# Interface edits in a nanobody designed against a Bacillota N-acetyltransferase

The target was an N-acetyltransferase from Bacillota.

Target sequence: MIRPLVESDFNAAIQIVNRNWKNVYVGYVNQGLLNDAGCQERSQQLREDFINHRLSEYVWEESGQILGLLSMGTTADTDKASAFEIWRIYIAAEAQGKGIGGRLLVFAEQMAKENGYSEIIIWAFSENARAIRFYQKYGYQIDKKAYLNAPYLTYGTRLSKNIS

Starting nanobody, numbered sequentially along the chain: EVQLVESGGGLVQPGGSLRLSCAASGFTFSVFYISWVRQAPGKGLEWVATISGDGSEKDYVDSVQGRFTISRDNAKKSLYLQMNSLRAEDTAVYYCARLRLDAFDPISLIYKRGQGTLVTVSS

Here is the predicted structure of the unmutated complex.
Amino acid sequence: MIRPLVESDFNAAIQIVNRNWKNVYVGYVNQGLLNDAGCQERSQQLREDFINHRLSEYVWEESGQILGLLSMGTTADTDKASAFEIWRIYIAAEAQGKGIGGRLLVFAEQMAKENGYSEIIIWAFSENARAIRFYQKYGYQIDKKAYLNAPYLTYGTRLSKNIS
Amino acid sequence: EVQLVESGGGLVQPGGSLRLSCAASGFTFSVFYISWVRQAPGKGLEWVATISGDGSEKDYVDSVQGRFTISRDNAKKSLYLQMNSLRAEDTAVYYCARLRLDAFDPISLIYKRGQGTLVTVSS
């Protein structure tokens, strides 16, 4: 079930995010983002986004267990000033392959439409082929590749979908 | 509230030096990568340099490599940019910036920045 994130979910949600970073991005993302310090930094950023209402935050819950996180809102990309953005979409490893990611994408697209957007974007590290194929399966198209400066030190790919 | 306040800009001749400072508050300074970015007149933002929380990683844009040094003092919650051998093309407003590290946003890497400090390099 998709529902709004509440403060009591925060620790479970951040564990999902940090485990995904360590397991998926090893090998092409700067190690400084994957160690304990990188995890602490990311945790504080998630908390600040939640406390300040900077992003719309949702979780996927089953039987009292948090298995997914979705963060979305207006993009800061200057060449996409009118787009809605999925800032974070993460699924717990034990819950992957069950269609949860697709349900979260469809939910984000519906929310974007309800808020008057006709375009939605998402970024992935370019070496994350699985994520890119997943977004393409749902009708997203690659529109930009860019080298991500420090601290990322790897390439990113932006995907876009018209949702009129 | 996250705050970053830059200082130390001014007018300097080509070949000269300046040291910029940034005072940070409202977050656990020592945990975060912090960056300098700059905006030249009529241009977009340009990344200049980034330093890791413990100071062990430092990276620079090619155009300033060997001339600029980024440093931090975590006890004072302060970030610095030592700028040597300044050139006219270094003229810009310089911002101390905390970047977005848990969301993919490579074009808009800035989570929070200060008001900036103007560096003018002119004869």

Every structure and binding outcome described here was computed rather than measured.

## 1. L101I and Y111H

Both edits lay in the binder's CDR3 loop, where Leu101 rested against target Leu33 and Glu41, while Tyr111 touched target Gln45 and hydrogen-bonded to Glu48. Together they tended to worsen predicted binding.

Ile101 kept its neighbours and gained target Arg42 and Tyr152, but His111 only grazed Glu48. Losing the tyrosine's contacts was the likelier cause, although the edits were not separated. The starting design remained the template.

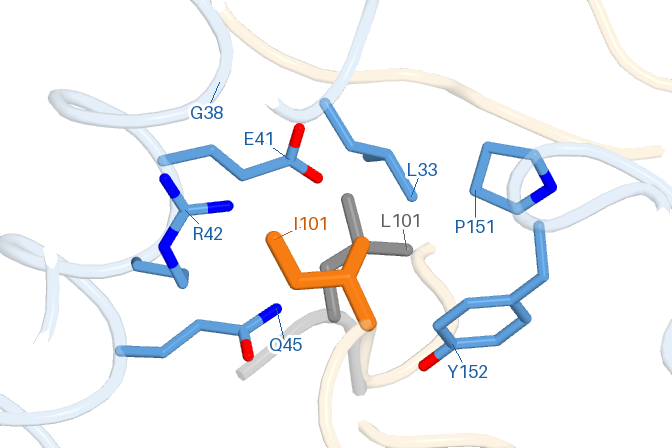
L101I, with the old side chain in gray, the new one in orange, and target residues including Leu33, Glu41 and Arg42 in blue. These views use one predicted model apiece and draw its polar contacts as dashes; the description keeps to bonds found in a majority of the models.

## 2. Y111T

This mutant changed only binder Tyr111, the partner of target Gln45 and Glu48. Incorporating Y111T greatly reduced predicted affinity.

The nanobody could no longer be placed reliably on the target, so no new contacts could be read. Threonine retains a hydroxyl but was presumably too short to reach Glu48 or replace the ring's packing.

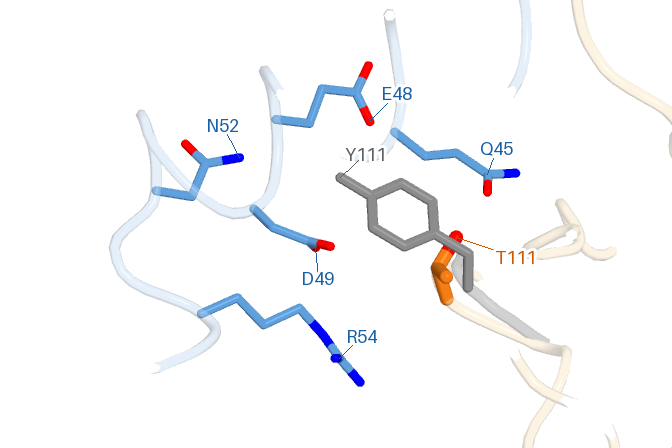
Y111T, shown with target Gln45, Glu48 and Arg54.

## 3. R98K

Arg98 in CDR3 formed a hydrogen bond with target Gln45 and a salt bridge with Glu48. Placed in the template, R98K shifted modelled binding unfavorably.

Lys98 held Gln45 but lost the salt bridge, and binder Ala103 lost its backbone bond to target Tyr152. Positive charge alone seemed insufficient, probably because arginine's longer, forked side chain could engage both partners at once.

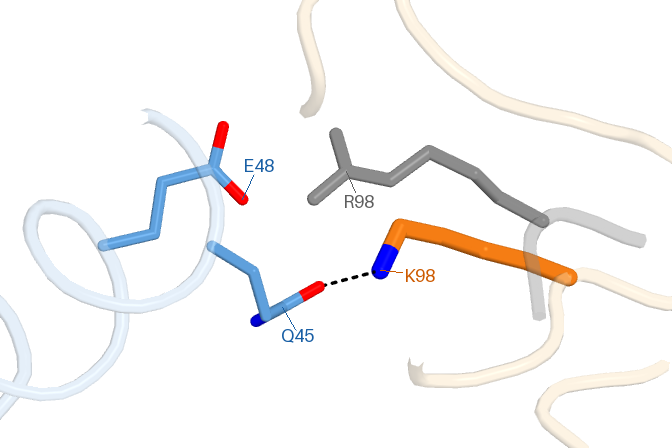
R98K, shown with target Gln45 and Glu48.

## 4. F32Y

F32Y added a hydroxyl to the CDR1 ring that lay against target Glu41 and Gln44. The model suggested that affinity was lower than before.

Tyr32 kept both contacts and added a hydrogen bond to target Glu48, so the contacts did not explain the result. An extra hydrogen bond need not repay the cost of removing polar groups from water.

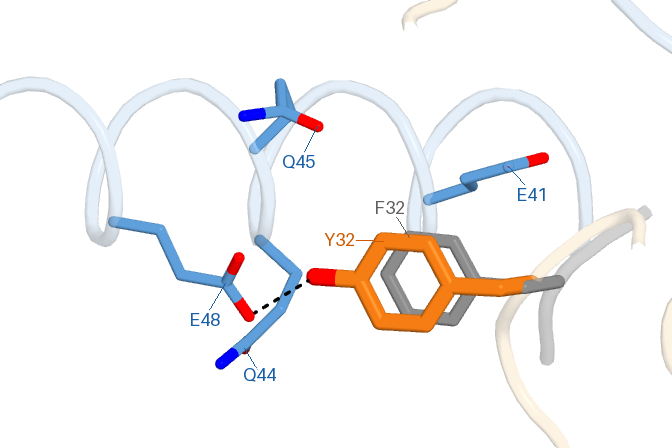
F32Y beside target Glu41, Gln44 and Glu48.

## 5. I107E

Ile107 in CDR3 made only glancing contact with Thr78, in a target loop. Under I107E, the predicted interface became stronger.

Glu107 hydrogen-bonded to Thr78, suggesting that this polar loop was better served by an acceptor than by a hydrocarbon side chain. The mutant became the template.

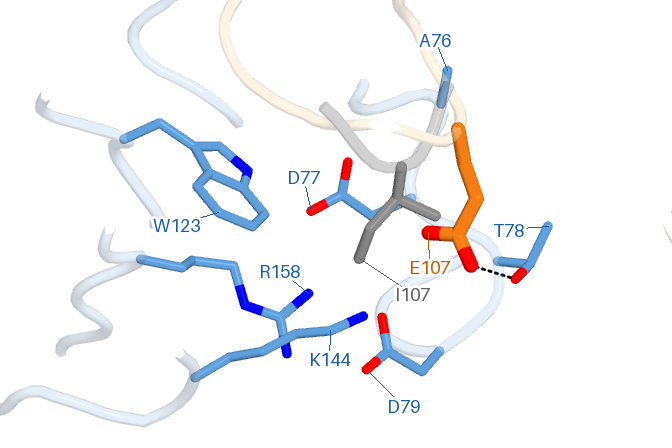
I107E beside target Asp77, Thr78 and Lys144.

## 6. P106M and E107L

In CDR3, Pro106 sat against target Ala146, and Glu107 held its new bond to target Thr78. With P106M and E107L, computed binding suffered badly.

Met106 merely brushed target Asn149, while Leu107 touched Thr78 without bonding. The lost hydrogen bond and the loss of proline's backbone restraint may both have contributed.

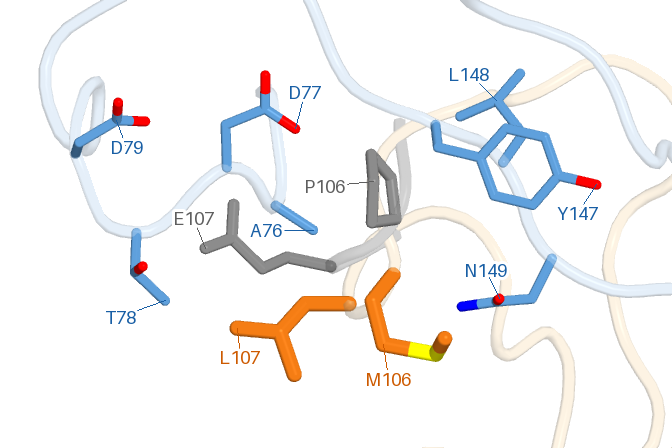
P106M and E107L, shown with target Thr78, Leu148 and Asn149.

## 7. V31S and E57Q

Val31 in CDR1 leaned on the target helix at Gln40 and Glu41, and Glu57 in CDR2 hydrogen-bonded to target Asn30. Editing both tended to weaken predicted binding.

Gln57 preserved its bond, whereas Ser31 scarcely reached the helix, and binder Ala103 lost its backbone bond to target Tyr152. Reduced packing at position 31 was a plausible cause, though this mutant could not isolate it.

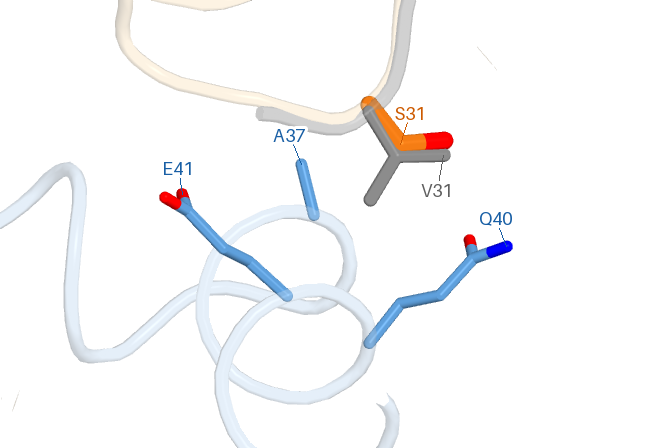
V31S beside target Ala37, Gln40 and Glu41.

## 8. G53Q and F104P

Gly53 in CDR2 had no lasting target contact, while Phe104 in CDR3 lay against target strand residues Trp123, Ala124, Phe125 and Leu148. Incorporating G53Q and F104P boosted predicted affinity.

Gln53 reached target Ala37 and hydrogen-bonded to Glu41. Pro104 gave up Leu148 but kept the rest of its patch. The gain could have come from glutamine's new contacts, from proline stiffening the loop, or from both. Both edits entered the template.

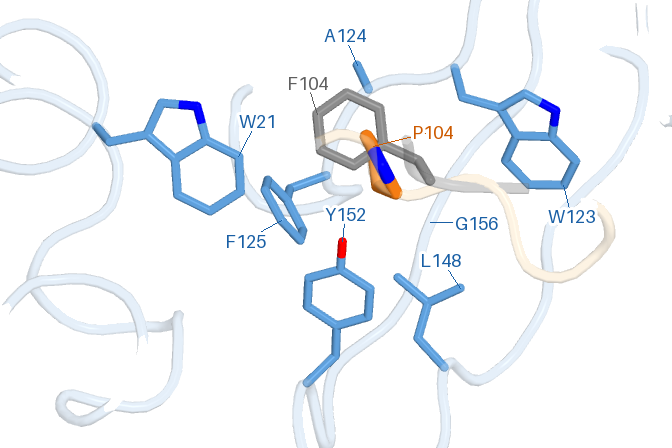
F104P, shown with target Trp123, Ala124, Phe125 and Leu148.

## 9. E57K and Y111F

Binder Glu57 bonded to target Asn30, while binder Tyr111 touched target Gln45 and Arg54 and bonded to Glu48. Placed in the template, E57K and Y111F moved modelled binding in an unfavorable direction.

Lys57 found no stable partner, and Phe111, lacking the hydroxyl, lost Glu48 and only skimmed its other neighbours. Either loss could have mattered, but the result agreed with the earlier replacements of Tyr111.

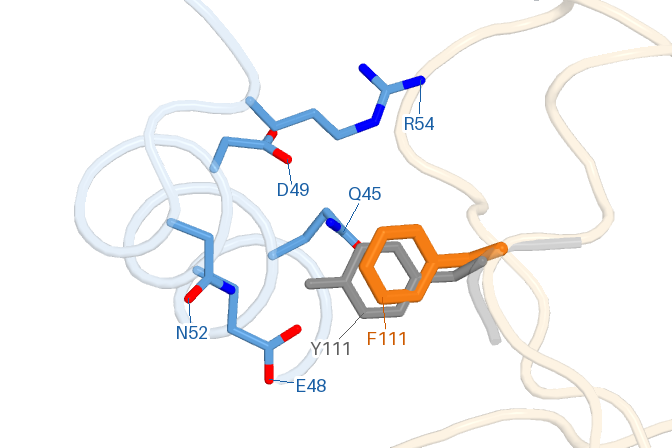
Y111F beside target Gln45, Glu48 and Arg54.

## 10. F32M and Y33F

In CDR1, Phe32 contacted target Glu41 and Gln44, while Tyr33 lay against target Leu33 and Pro151 and bonded through its backbone to Glu41. The model suggested that the two edits lowered affinity.

Met32 lost Gln44. Phe33 kept its hydrophobic contacts and added target Gly32, but neither it nor binder Gln53 still bonded to Glu41. Poorer hydrogen bonding around that glutamate may have been responsible.

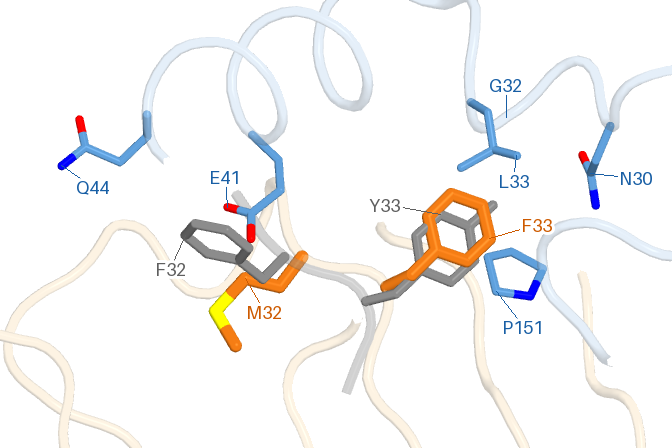
F32M and Y33F, shown with target Leu33, Glu41, Gln44 and Pro151.

## 11. F27N and Y33S

This mutant replaced two CDR1 aromatics: Phe27, which just reached target Glu48, and Tyr33, which met target Leu33, Glu41 and Pro151. Under these edits, the predicted interface became neither clearly stronger nor weaker.

Asn27 made no persistent contact. Ser33 lost the ring's packing but bonded to Glu41 through both backbone and side chain, perhaps an even exchange. The template was kept unchanged.

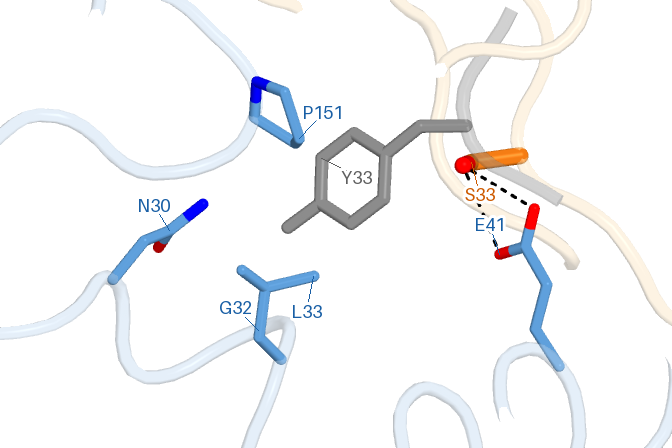
Y33S beside target Leu33, Glu41 and Pro151.

## 12. V31S

V31S was now made alone, replacing the binder valine that rested on target Gln40 and Glu41. Computed binding suffered.

Ser31 traded that packing for a hydrogen bond to target Gln44, and binder Arg100 lost a salt bridge to target Asp49. Valine's branched, nonpolar surface apparently suited the helix better, supporting the interpretation of mutant 7.

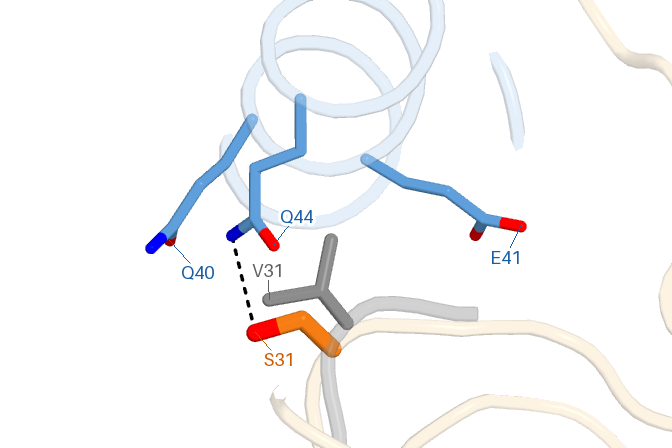
V31S, shown with target Gln40, Glu41 and Gln44.

## 13. Y33W and P104F

Y33W enlarged the binder ring beside target Leu33 and Pro151, and P104F restored phenylalanine where proline met target Trp123, Ala124 and Phe125. The pair worsened predicted binding sharply.

Trp33 exchanged Leu33 for target Gly32, Phe104 regained target Leu148, and framework Trp47 lost target Ala150. These modest changes did not explain so large a decline. Tryptophan's bulk or a more flexible CDR3 were possible causes.

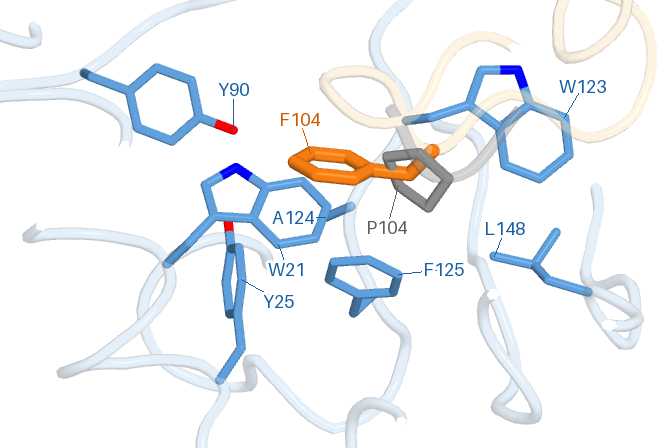
P104F beside target Trp123, Phe125 and Leu148.

## 14. F32T and R100Y

Binder Phe32 touched target Glu41 and Gln44. Arg100 in CDR3 contacted target Gln45 and Trp87 and formed a salt bridge with Asp49, but lay near the target's like-charged Arg54 and Arg88. Incorporating F32T and R100Y left predicted affinity about the same.

Thr32 kept only Glu41. Tyr100 lay against Trp87 and Arg88 and made a backbone bond to target Tyr152. Relief of charge repulsion may have offset the lost salt bridge and packing. Neither edit was carried forward.

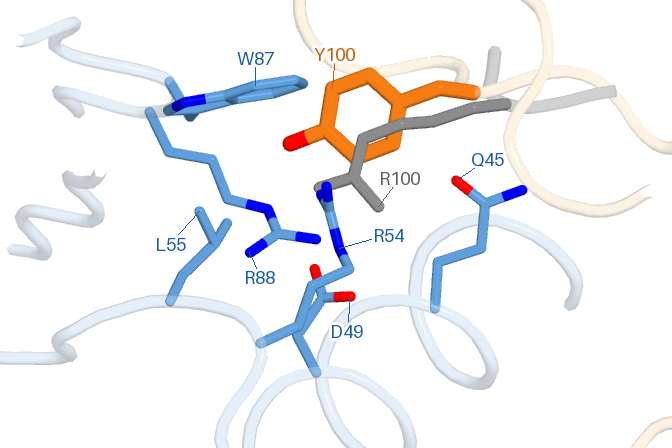
R100Y, shown with target Asp49, Arg54, Trp87 and Arg88.

## 15. A103G and D105N

In CDR3, Ala103 bonded through its backbone to target Tyr152. Neighbouring Asp105 touched and hydrogen-bonded to target Trp123, close to the target's Asp77 and Glu85. Placed in the template, A103G and D105N shifted modelled binding favorably.

Gly103 kept the backbone bond. Asn105 hydrogen-bonded to both acids and nestled against target Trp87 and Trp123. Replacing a repelled carboxylate with a neutral donor offered a natural explanation, although a contribution from glycine could not be excluded. Both edits joined the template.

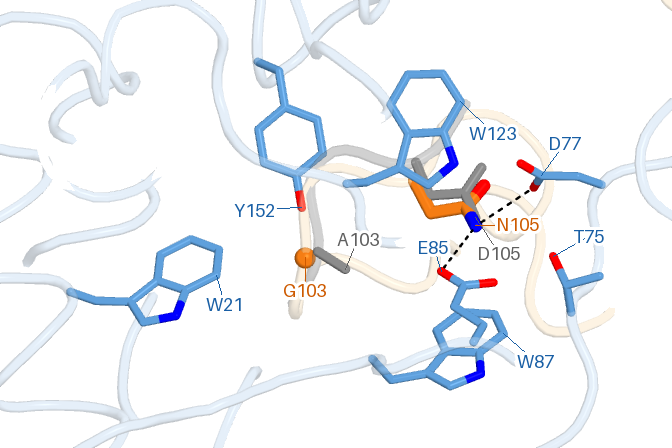
A103G and D105N beside target Asp77, Glu85, Trp123 and Tyr152.

## 16. V31L and Y33N

Binder Val31 now touched target Gln40, Glu41 and Gln44, while binder Tyr33 still met target Leu33, Glu41 and Pro151. The model suggested that V31L and Y33N left affinity lower than before.

Leu31 made only faint contact despite its greater size. Asn33 gained a side-chain bond to Glu41 but lost Leu33. Poorer fit at either position could have accounted for the decline, and the template was retained.

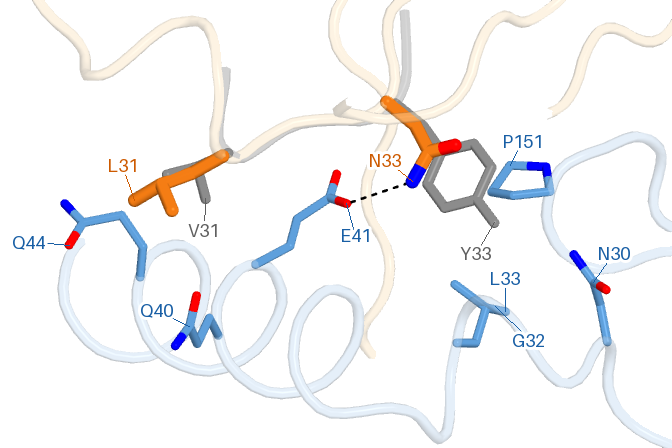
V31L and Y33N, shown with target Leu33, Gln40, Glu41 and Pro151.

## The final design and the target's preferences

The best design carried G53Q, A103G, F104P, D105N and I107E. It was predicted to bind far better than the starting nanobody, with a confidently modelled interface.

Final sequence: EVQLVESGGGLVQPGGSLRLSCAASGFTFSVFYISWVRQAPGKGLEWVATISQDGSEKDYVDSVQGRFTISRDNAKKSLYLQMNSLRAEDTAVYYCARLRLDGPNPESLIYKRGQGTLVTVSS

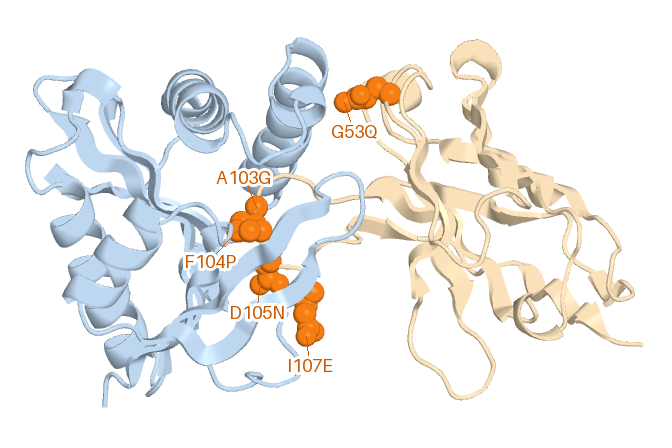
The final complex, with the target in pale blue, the binder in pale orange, and side chains that differ from the start as orange spheres.

Along the target's helical face, the predictions favored binder Arg98 and Tyr111, both able to engage target Gln45 and Glu48. They also favored compact, branched Val31 and the unsubstituted ring of Phe32 in CDR1. Binder Tyr33 and Gln53 converged on target Glu41, and binder Glu57 supplied a polar partner for target Asn30. Binder positions 32, 33 and 100 showed some latitude, but only in paired edits.

Across the target's strands and loops, the predictions favored a CDR3 with small Gly103 bonding to target Tyr152, prolines at 104 and 106 against the hydrophobic surface around target Trp123, a neutral donor at 105 facing target Asp77 and Glu85, and glutamate at 107 reaching target Thr78 and Lys144. Of the retained edits, only I107E was tested alone.

The predictions disfavored threonine at binder position 111, lysine at 98, serine at 31 and tyrosine at 32. Paired edits also cautioned against histidine or phenylalanine at 111, tryptophan at 33, lysine at 57, and removing either CDR3 proline. Overall, they favored new hydrogen bonds where the binder had made little contact or faced a like charge, with the existing packing largely preserved.